# Designing a nanobody against a cyanobacterial PIN domain-containing protein

The target is a PIN domain-containing protein from Cyanophyceae, or possibly one domain of it: MTVFAVVLDSCVLYPMYLRDTLLCAAEAGLYQPYWTEEILEGAFGNLIKDERITPQKADSLYKLVNKAFPEAMIPVTPKLIPCMDNHEGDRHVLAAALIAKAQVIVSDNLKHFPESSLNQFRVEAQSADTFLTFLWDLSPETMVDVLRTQVKGKKKPKLTILDLLDRLKEQTPTLVQRYQTFNQ

The starting nanobody, numbered sequentially along its chain, is: QVQLQESGGGLVQAGGSLRLSCAASGTRLSFLDVGWYRQAPGKEREFVAAITFYGSINYADSVKGRFTISRDNAKNTVYLQMNSLKPEDTAVYYCAVWLKRSSSPDDADYWGQGTQVTVSS

In silico complex, binder last:
């Protein structure tokens, strides 16, 4: 079952809680995620370099993510890269969007995806906050279930919904505000 | 728990070629900065080549144009293709991995056991 295709950039897969929220929303069927080998290398390689995870945990996470989303990996052909004119290090992201026929790239590095580079391909770049807020507005009840499921699965340390919202607040403040207003 | 194993060394005539391999267990090399160092008898270990996890490549001046570093993510292996070998290239070649942002080449977090390369005239 495919709703709509979205490419997730490295910067939205790097933060643990944001990554988890995005992937839980995908597991709930709200969108179909896509990425490249370079995207996962960028996210997980920097997590190792910043000492946020061990190389063993990165390997396990890579395997887990690919098992959960077996259709998400896009093999980008080198011939397509020169046809892209956005930021050089992120051309594989735009190319993946074309191959996957995705209309949205989720990235917090929006300056690497200028509108002039994307318009000819009918692709839009959205921040994680904008994208998750769109999913919320589509189905608030489903997104409440996503966030509650995410919290329920955390035992080391135990996580409350307020803890999760506090962790998300910096990167997705509008999503957090939506949750707080809805549950008043 | 990361283990590195070099292979592909041996005896070769000057002008010949060898390809060294560094295979890893316990990690994916495509997430890491990986390098090759070499040590000739009586000399200090010296940098040969490195590839970062995002694909940037650096070579020592003494091997530029003759050696090529590459990786095969499917095999979790990094290669050093060594062409136009000279007797001065005779050394034990070591695979090295950096986990952290480091300012020193000697700060590698893991080293392989080494593979001997001998270039005869």
């Amino acid at each position: 079952m495919t709703v709509f295709a979205v490419v997730l950039d490295s910067c939205v897969l790097y933060p643990m809680y944001l990554r988890d929220t995005l992937l839980c929303a995908a597991e709930a069927g709200l969108y179909q995620p896509y990425w490249t080998e370079e995207i996962l290398e960028g996210a997980f390689g920097n997590l190792i370099k910043d000492e946020r995870i061990t190389p063993q945990k990165a390997d396990s996470l890579y395997k887990l993510v690919n098992k959960a989303f077996p259709e998400a990996m896009i093999p980008v052909t080198p011939k397509l890269i020169p046809c892209m004119d956005n930021h050089e290090g992120d051309r594989h992201v735009l190319a993946a969007a074309l191959i996957a026929k995705a209309q949205v790239i989720v990235s917090d590095n929006l300056k690497h995806f200028p509108e002039s580079s994307l318009n000819q391909f009918r692709v839009e770049a959205q921040s994680a906050d904008t994208f998750l807020t769109f999913l919320w507005d589509l189905s608030p009840e489903t997104m409440v279930d996503v966030l509650r499921t995410q919290v329920k699965g955390k035992k080391k340390p135990k996580l409350t919904i307020l803890d999760l919202l506090d962790r998300l607040k910096e990167q997705t403040p509008t999503l957090v505000q939506r949750y707080q207003t809805f549950n008043q | 728990q990361v283990q590195l194993q070099e292979s592909g060394g041996g005896l070769v005539q000057a002008g010949g070629s060898l390809r060294l391999s560094c295979a890893a267990s316990g990690t994916r090399l495509s997430f890491l900065d990986v390098g090759w160092y070499r040590q000739a008898p009586g000399k200090e270990r010296e940098f040969v080549a490195a590839i970062t996890f995002y694909g940037s490549i650096n070579y020592a001046d003494s091997v530029k144009g003759r050696f090529t570093i590459s990786r095969d993510n499917a095999k979790n292996t990094v290669y050093l293709q060594m062409n136009s070998l000279k007797p001065e290239d005779t050394a034990v070649y070591y695979c090295a991995v950096w986990l952290k942002r480091s300012s020193s080449p000697d700060d590698a977090d893991y080293w392989g056991q080494g593979t001997q390369v001998t270039v005869s005239s």

All structures and binding outcomes here come from computed models of the complex, and none is measured.

## Design 1

In the binder, CDR1 residue D33 forms a salt bridge with target K49, and CDR3 residue L99 rests against target I48 and P55. Does combining D33N and L99P favour or disfavour binding?

It strongly disfavours predicted binding, and no reliable pose emerges. Asparagine lacks the charge that pairs with lysine, and proline constrains the backbone, so either substitution could be responsible.

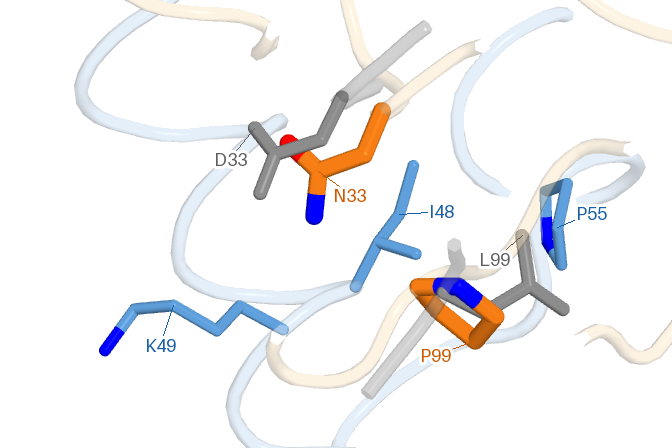
L99P and D33N near target I48, K49 and P55, with old side chains gray, new ones orange and target residues blue. Only one of the repeated predictions is pictured each time, with dashes for its possible hydrogen bonds; the text goes by what most predictions agree on, which may be fewer bonds.

## Design 2

CDR1 residue S30 touches target E41, while binder D33 pairs with target K49. Is the binder improved by S30P with D33M?

It appears not; predicted binding worsens greatly, and the binder's placement becomes uncertain. Methionine cannot form the salt bridge, and proline may also distort CDR1.

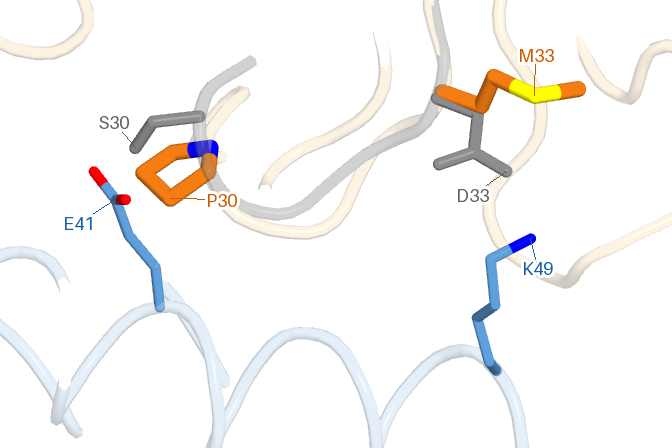
S30P and D33M laid onto the earlier pose, beside target E41 and K49.

## Design 3

In CDR1, the backbone of G26 hydrogen-bonds to target Q56, and S30 meets target E41. Do G26H and S30L improve complementarity at the interface?

No, modelled binding is far worse, with no dependable pose to inspect. Both substitutions add bulk, which may alter the loop's shape.

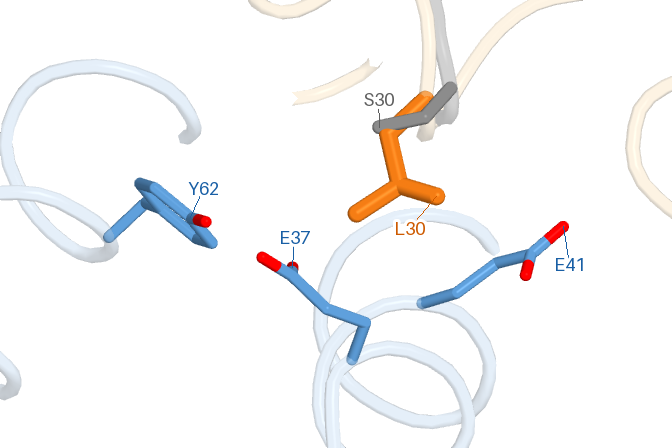
S30L beside target E37, E41 and Y62.

## Design 4

Binder D33 pairs with target K49, and CDR2 residue F53 lies across target E41, G45, N46 and K49. True or false: the variant with D33Y and F53Y binds less tightly than the running best?

True, it is predicted to bind far less tightly, and its position is unresolved. The salt bridge is a recurring suspect, although the added hydroxyl at position 53 may also fit poorly.

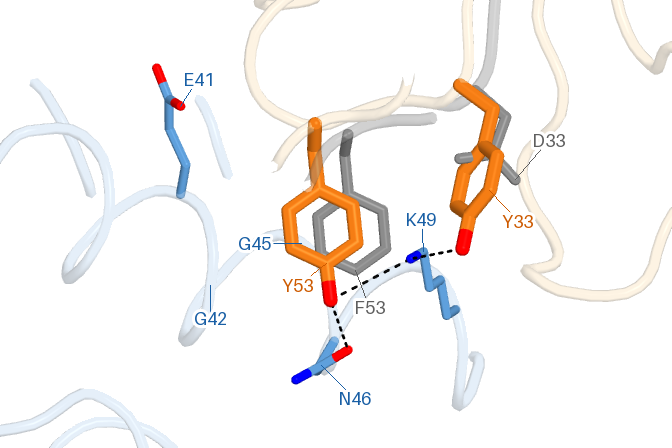
F53Y and D33Y with target E41, G42, G45, N46 and K49.

## Design 5

Binder S30 and F53 both touch target E41, and the ring extends over target G45, N46 and K49. Do S30G and F53L make this a weaker binder?

No, a stronger one by prediction, and this becomes the running best. G30 only grazes target E41, while L53 keeps contact with target G45 and K49. Binder T27 gains a hydrogen bond to the backbone of target P55, and binder R28 leaves target D59 and forms a salt bridge with target E37. The smaller side chains may let CDR1 settle more favourably.

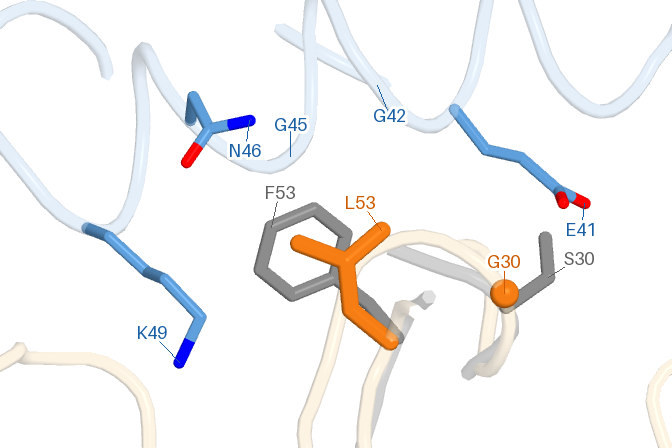
F53L and S30G with target E41, G42, G45, N46 and K49.

## Design 6

CDR1 residue F31 nestles among target E41, F44, I48, A58 and Y62. CDR3 residue R101 hydrogen-bonds to target N46, leans on target K49 and forms a salt bridge with target D50. How would binding shift with F31I and R101K?

It is predicted to weaken sharply, leaving no convincing pose. Hydrophobicity and charge are conserved, so the ring's shape or arginine's branched hydrogen-bonding group probably matters.

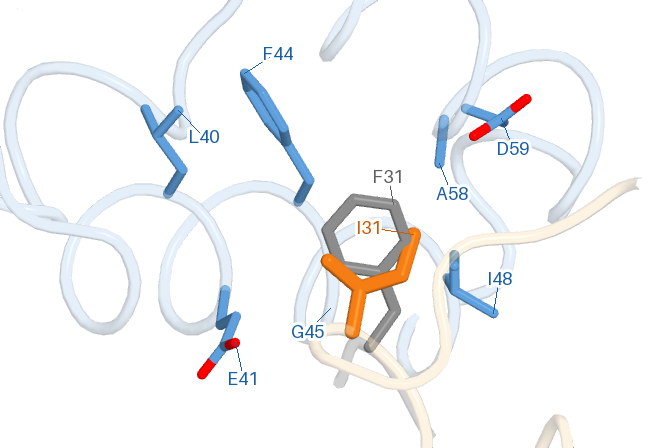
F31I among target residues including E41, F44, I48 and A58.

## Design 7

Binder T27 hydrogen-bonds to the backbone of target P55, and binder G30 skims target E41. Binder F31 sits against target F44 and I48, and binder R101 pairs with target D50. Do T27R, G30S, F31V and R101A together favour or disfavour binding?

They heavily disfavour predicted binding, and the arrangement of the complex is uncertain. G30S merely restores the starting residue, so shrinking F31 and R101 seems a likelier cause, though T27R may contribute.

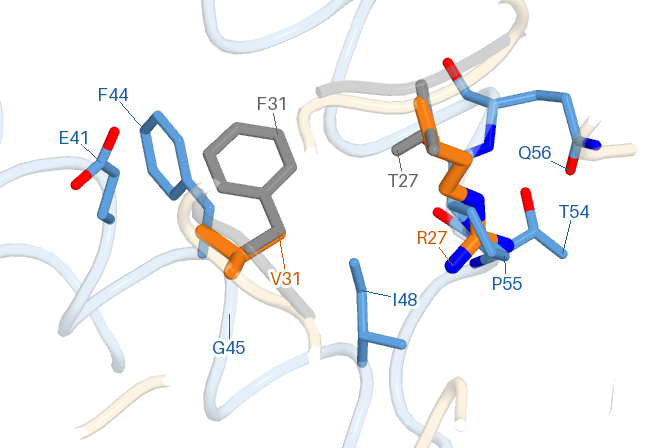
F31V and T27R laid onto the earlier pose, near target F44, I48, P55 and Q56.

## Design 8

Binder G30 brushes target E41, and CDR3 residue K100 lies against target E51. Is the binder improved by G30M with K100R?

It appears not; computed binding worsens. M30 reaches target E37, E41 and Y62, and R100 still meets target E51. Binder R28 switches its salt bridge from target E37 to D59. Target E41 gains a salt bridge with binder R71 but loses its hydrogen bond to binder N73, both framework residues. This rearrangement may cost more than the added packing returns.

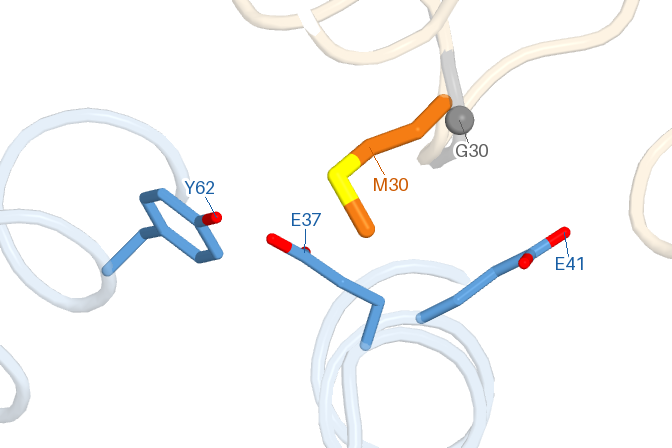
G30M beside target E37, E41 and Y62.

## Design 9

Binder F31 covers the patch around target F44 and I48, while binder R101 engages target N46, K49 and D50. Do F31A and R101N improve complementarity?

No, predicted binding falls steeply, and the binder cannot be placed reliably. Alanine probably leaves the hydrophobic patch uncovered, and asparagine has neither arginine's reach nor its charge.

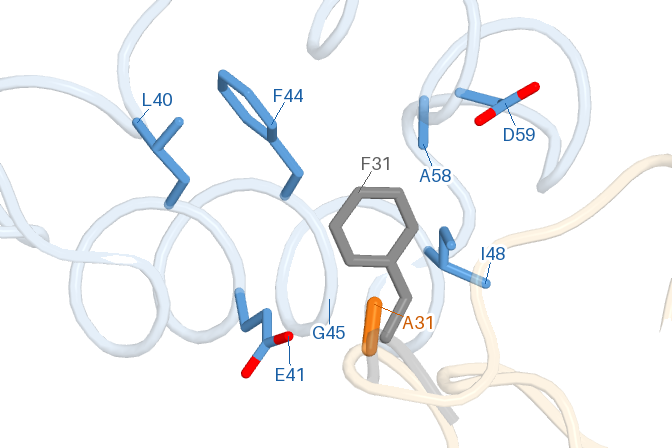
F31A laid onto the earlier pose, near target E41, F44, I48 and A58.

## Design 10

Binder G30 lightly touches target E41, and binder K100 contacts target E51. True or false: the variant with G30R and K100R binds less tightly than the running best?

True, its modelled binding is far weaker, with no trustworthy pose. Design 8 shares K100R and suffers less, so arginine appears worse than methionine at position 30. Despite the target's nearby glutamates, it may crowd or repel binder R28.

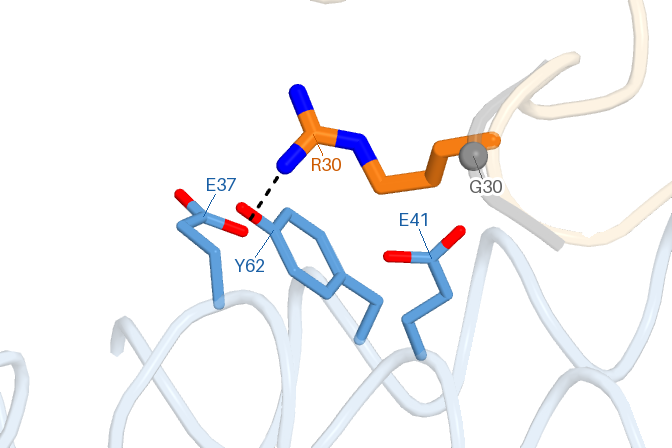
G30R beside target E37, E41 and Y62.

## Design 11

CDR1 residue L32 touches target I48, and binder L53 rests on target G45 and K49. Do L32F and L53I make this a weaker binder?

Yes, weaker in the prediction. F32 touches target I48 and P55, and binder F31 adds target D59, but I53 keeps only target G45. Binder V2 and T27 lose their hold on target P55. The new ring may displace them, or isoleucine's branching near the backbone may suit the target helix poorly.

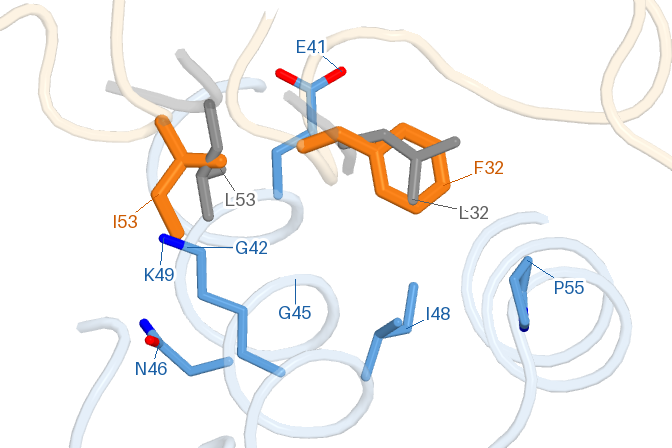
L53I and L32F near target G45, I48, K49 and P55.

## Design 12

Binder G26 now only skims target P55, Q56 and D59, and binder L32 touches target I48. CDR3 residues W98 and A108 make no lasting target contact. How would binding shift with G26N, L32Y, W98L and A108P?

It is expected to strengthen, and all four substitutions join the running best. Y32 rests on target I48, N26 grazes target D59 and K63, L98 grazes target K49, and P108 has no steady partner. Binder L53 gains packing against target N46, as does binder N73 against target E41, while binder T27 leaves target P55. A subtle repositioning may help, but the contacts single out no substitution.

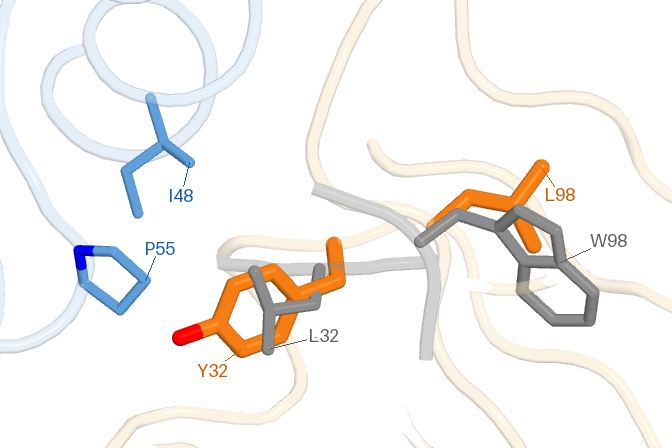
L32Y and W98L with target I48 and P55.

## Design 13

CDR2 residue Y54 hydrogen-bonds to target N46, while CDR3 residue P105 has no steady target contact. Do Y54E and P105W favour or disfavour binding?

They favour predicted binding, and both are carried forward. E54 forms a salt bridge with target K49, and W105 makes no persistent contact. Binder V2 leaves target P55, and binder R101 now brings its positive charge close to target K49. The added carboxylate plausibly helps in this positive neighbourhood, though P105W could act indirectly.

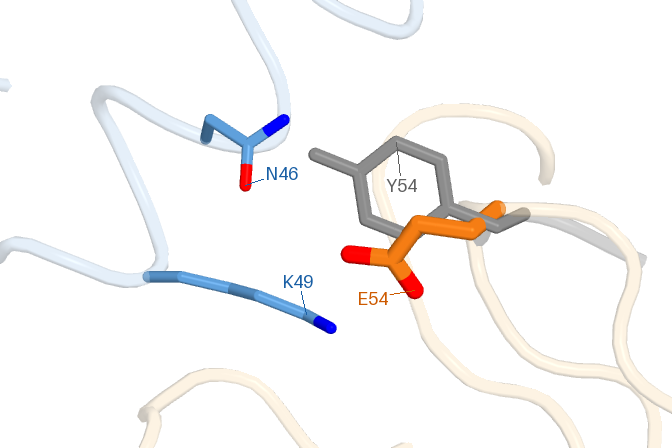
Y54E beside target N46 and K49.

## Design 14

Binder L53 sits on target G45 and K49. Binder R101 bonds with target N46 and D50 and shares a backbone hydrogen bond with target K49. Is the binder improved by L53F with R101S?

It appears not; predicted binding is much worse. F53 spreads over target E41, G42, G45, N46 and K49, but S101 hardly reaches target K49, and binder E54 loses its salt bridge. Since the starting design accommodates F53, the lost polar contacts seem the likelier cause.

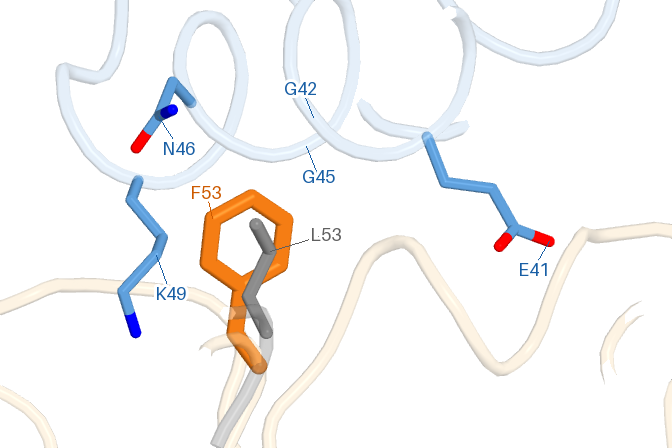
L53F with target E41, G42, G45, N46 and K49.

## Design 15

Binder F31 contacts target E41, F44, G45, I48 and A58, and binder D33 pairs with target K49. Do F31T and D33E improve complementarity?

No, computed binding worsens greatly. E33 keeps the salt bridge, but T31 reaches only target E41 and G45. Binder Y32 also loses target I48, and binder L53 loses target K49. Lost hydrophobic packing probably dominates, although the longer glutamate could shift its neighbours.

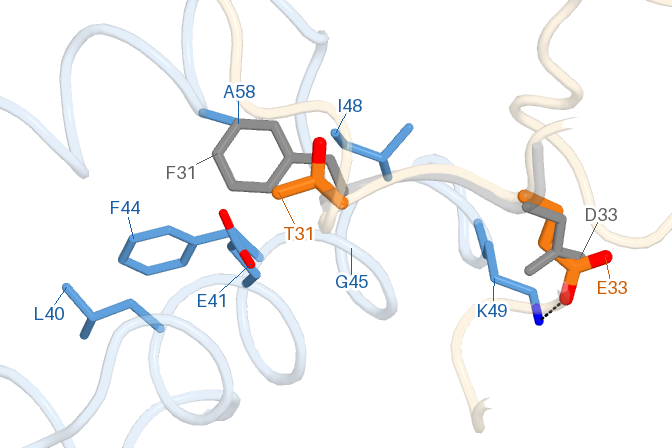
F31T and D33E near target E41, F44, G45, I48 and K49.

## Design 16

Binder G30 brushes target E41, and binder E54 pairs with target K49. Binder Y32 and L99 both touch target P55, with Y32 also on target I48. True or false: the variant with G30M, Y32L, E54G and L99V binds less tightly than the running best?

False; predicted binding is roughly equal, and the running best stays. M30 meets target E37, E41 and Y62, L32 keeps target I48, and V99 keeps target P55. The backbone of G54 hydrogen-bonds to target E41. New contacts may offset the lost salt bridges of binder R28 and E54 and the lost hydrogen bond of binder N73.

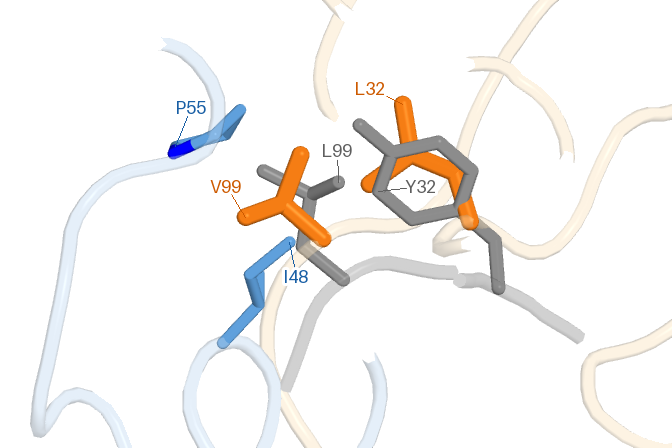
L99V and Y32L beside target I48 and P55.

## Design 17

CDR1 residue R28 forms salt bridges with target E37 and E41 and a hydrogen bond with target Y62. Binder Y32 lies on target I48 and P55. Do R28G and Y32W make this a weaker binder?

Yes, far weaker by prediction, with no credible pose. Glycine cannot supply arginine's side-chain interactions, and tryptophan may be too large for its site.

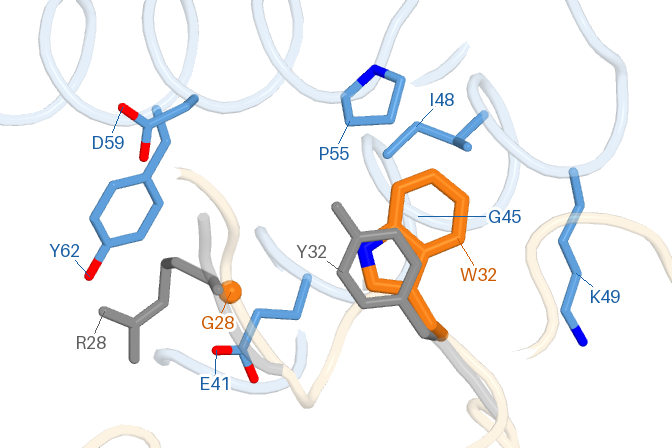
R28G and Y32W laid onto the earlier pose, near target E41, I48, P55 and Y62.

## What the target wants from a binder

The best overall is design 13, whose predicted binding is far better than the starting nanobody's and whose interface is modelled with confidence. It carries G26N, S30G, L32Y, F53L, Y54E, W98L, P105W and A108P.

Its sequence is: QVQLQESGGGLVQAGGSLRLSCAASNTRLGFYDVGWYRQAPGKEREFVAAITLEGSINYADSVKGRFTISRDNAKNTVYLQMNSLKPEDTAVYYCAVLLKRSSSWDDPDYWGQGTQVTVSS

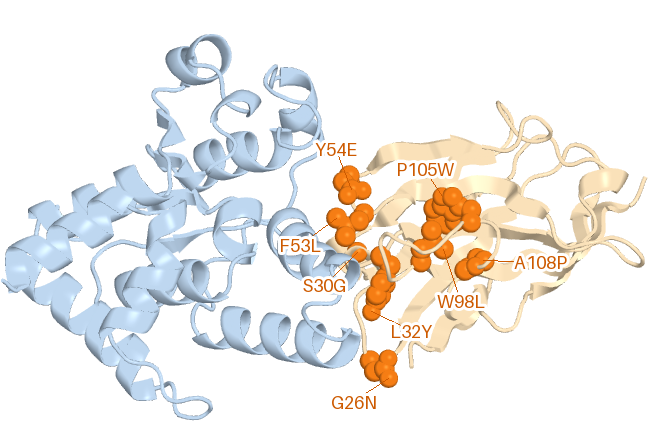
The whole final complex, with the target pale blue, the binder pale orange and side chains that differ from the start as orange spheres.

The predictions favour a hydrophobic centre flanked by matched charges, although every design changes several residues, so individual preferences are inferred. At the centre, they favour phenylalanine at binder position 31 against target F44, I48 and A58, and leucine at 53 over target G45 and K49. Tyrosine or leucine at binder position 32 covers target I48, and leucine or valine at 99 meets target P55.

Around this centre, they favour arginine at binder position 28 for target E37, E41 and Y62, arginine at 101 for target N46 and D50, and acidic side chains at 33 and 54 for target K49. The charge at 54 appears replaceable when other contacts compensate. Glycine is the best-supported choice at binder position 30, where methionine is tolerated in only one combination.

The predictions argue against shrinking binder F31, neutralising D33, removing the side chain of R28, replacing R101 even with lysine, or placing arginine at position 30. Broader packing alone does not ensure better predicted binding, particularly when salt bridges and hydrogen bonds are lost along with it.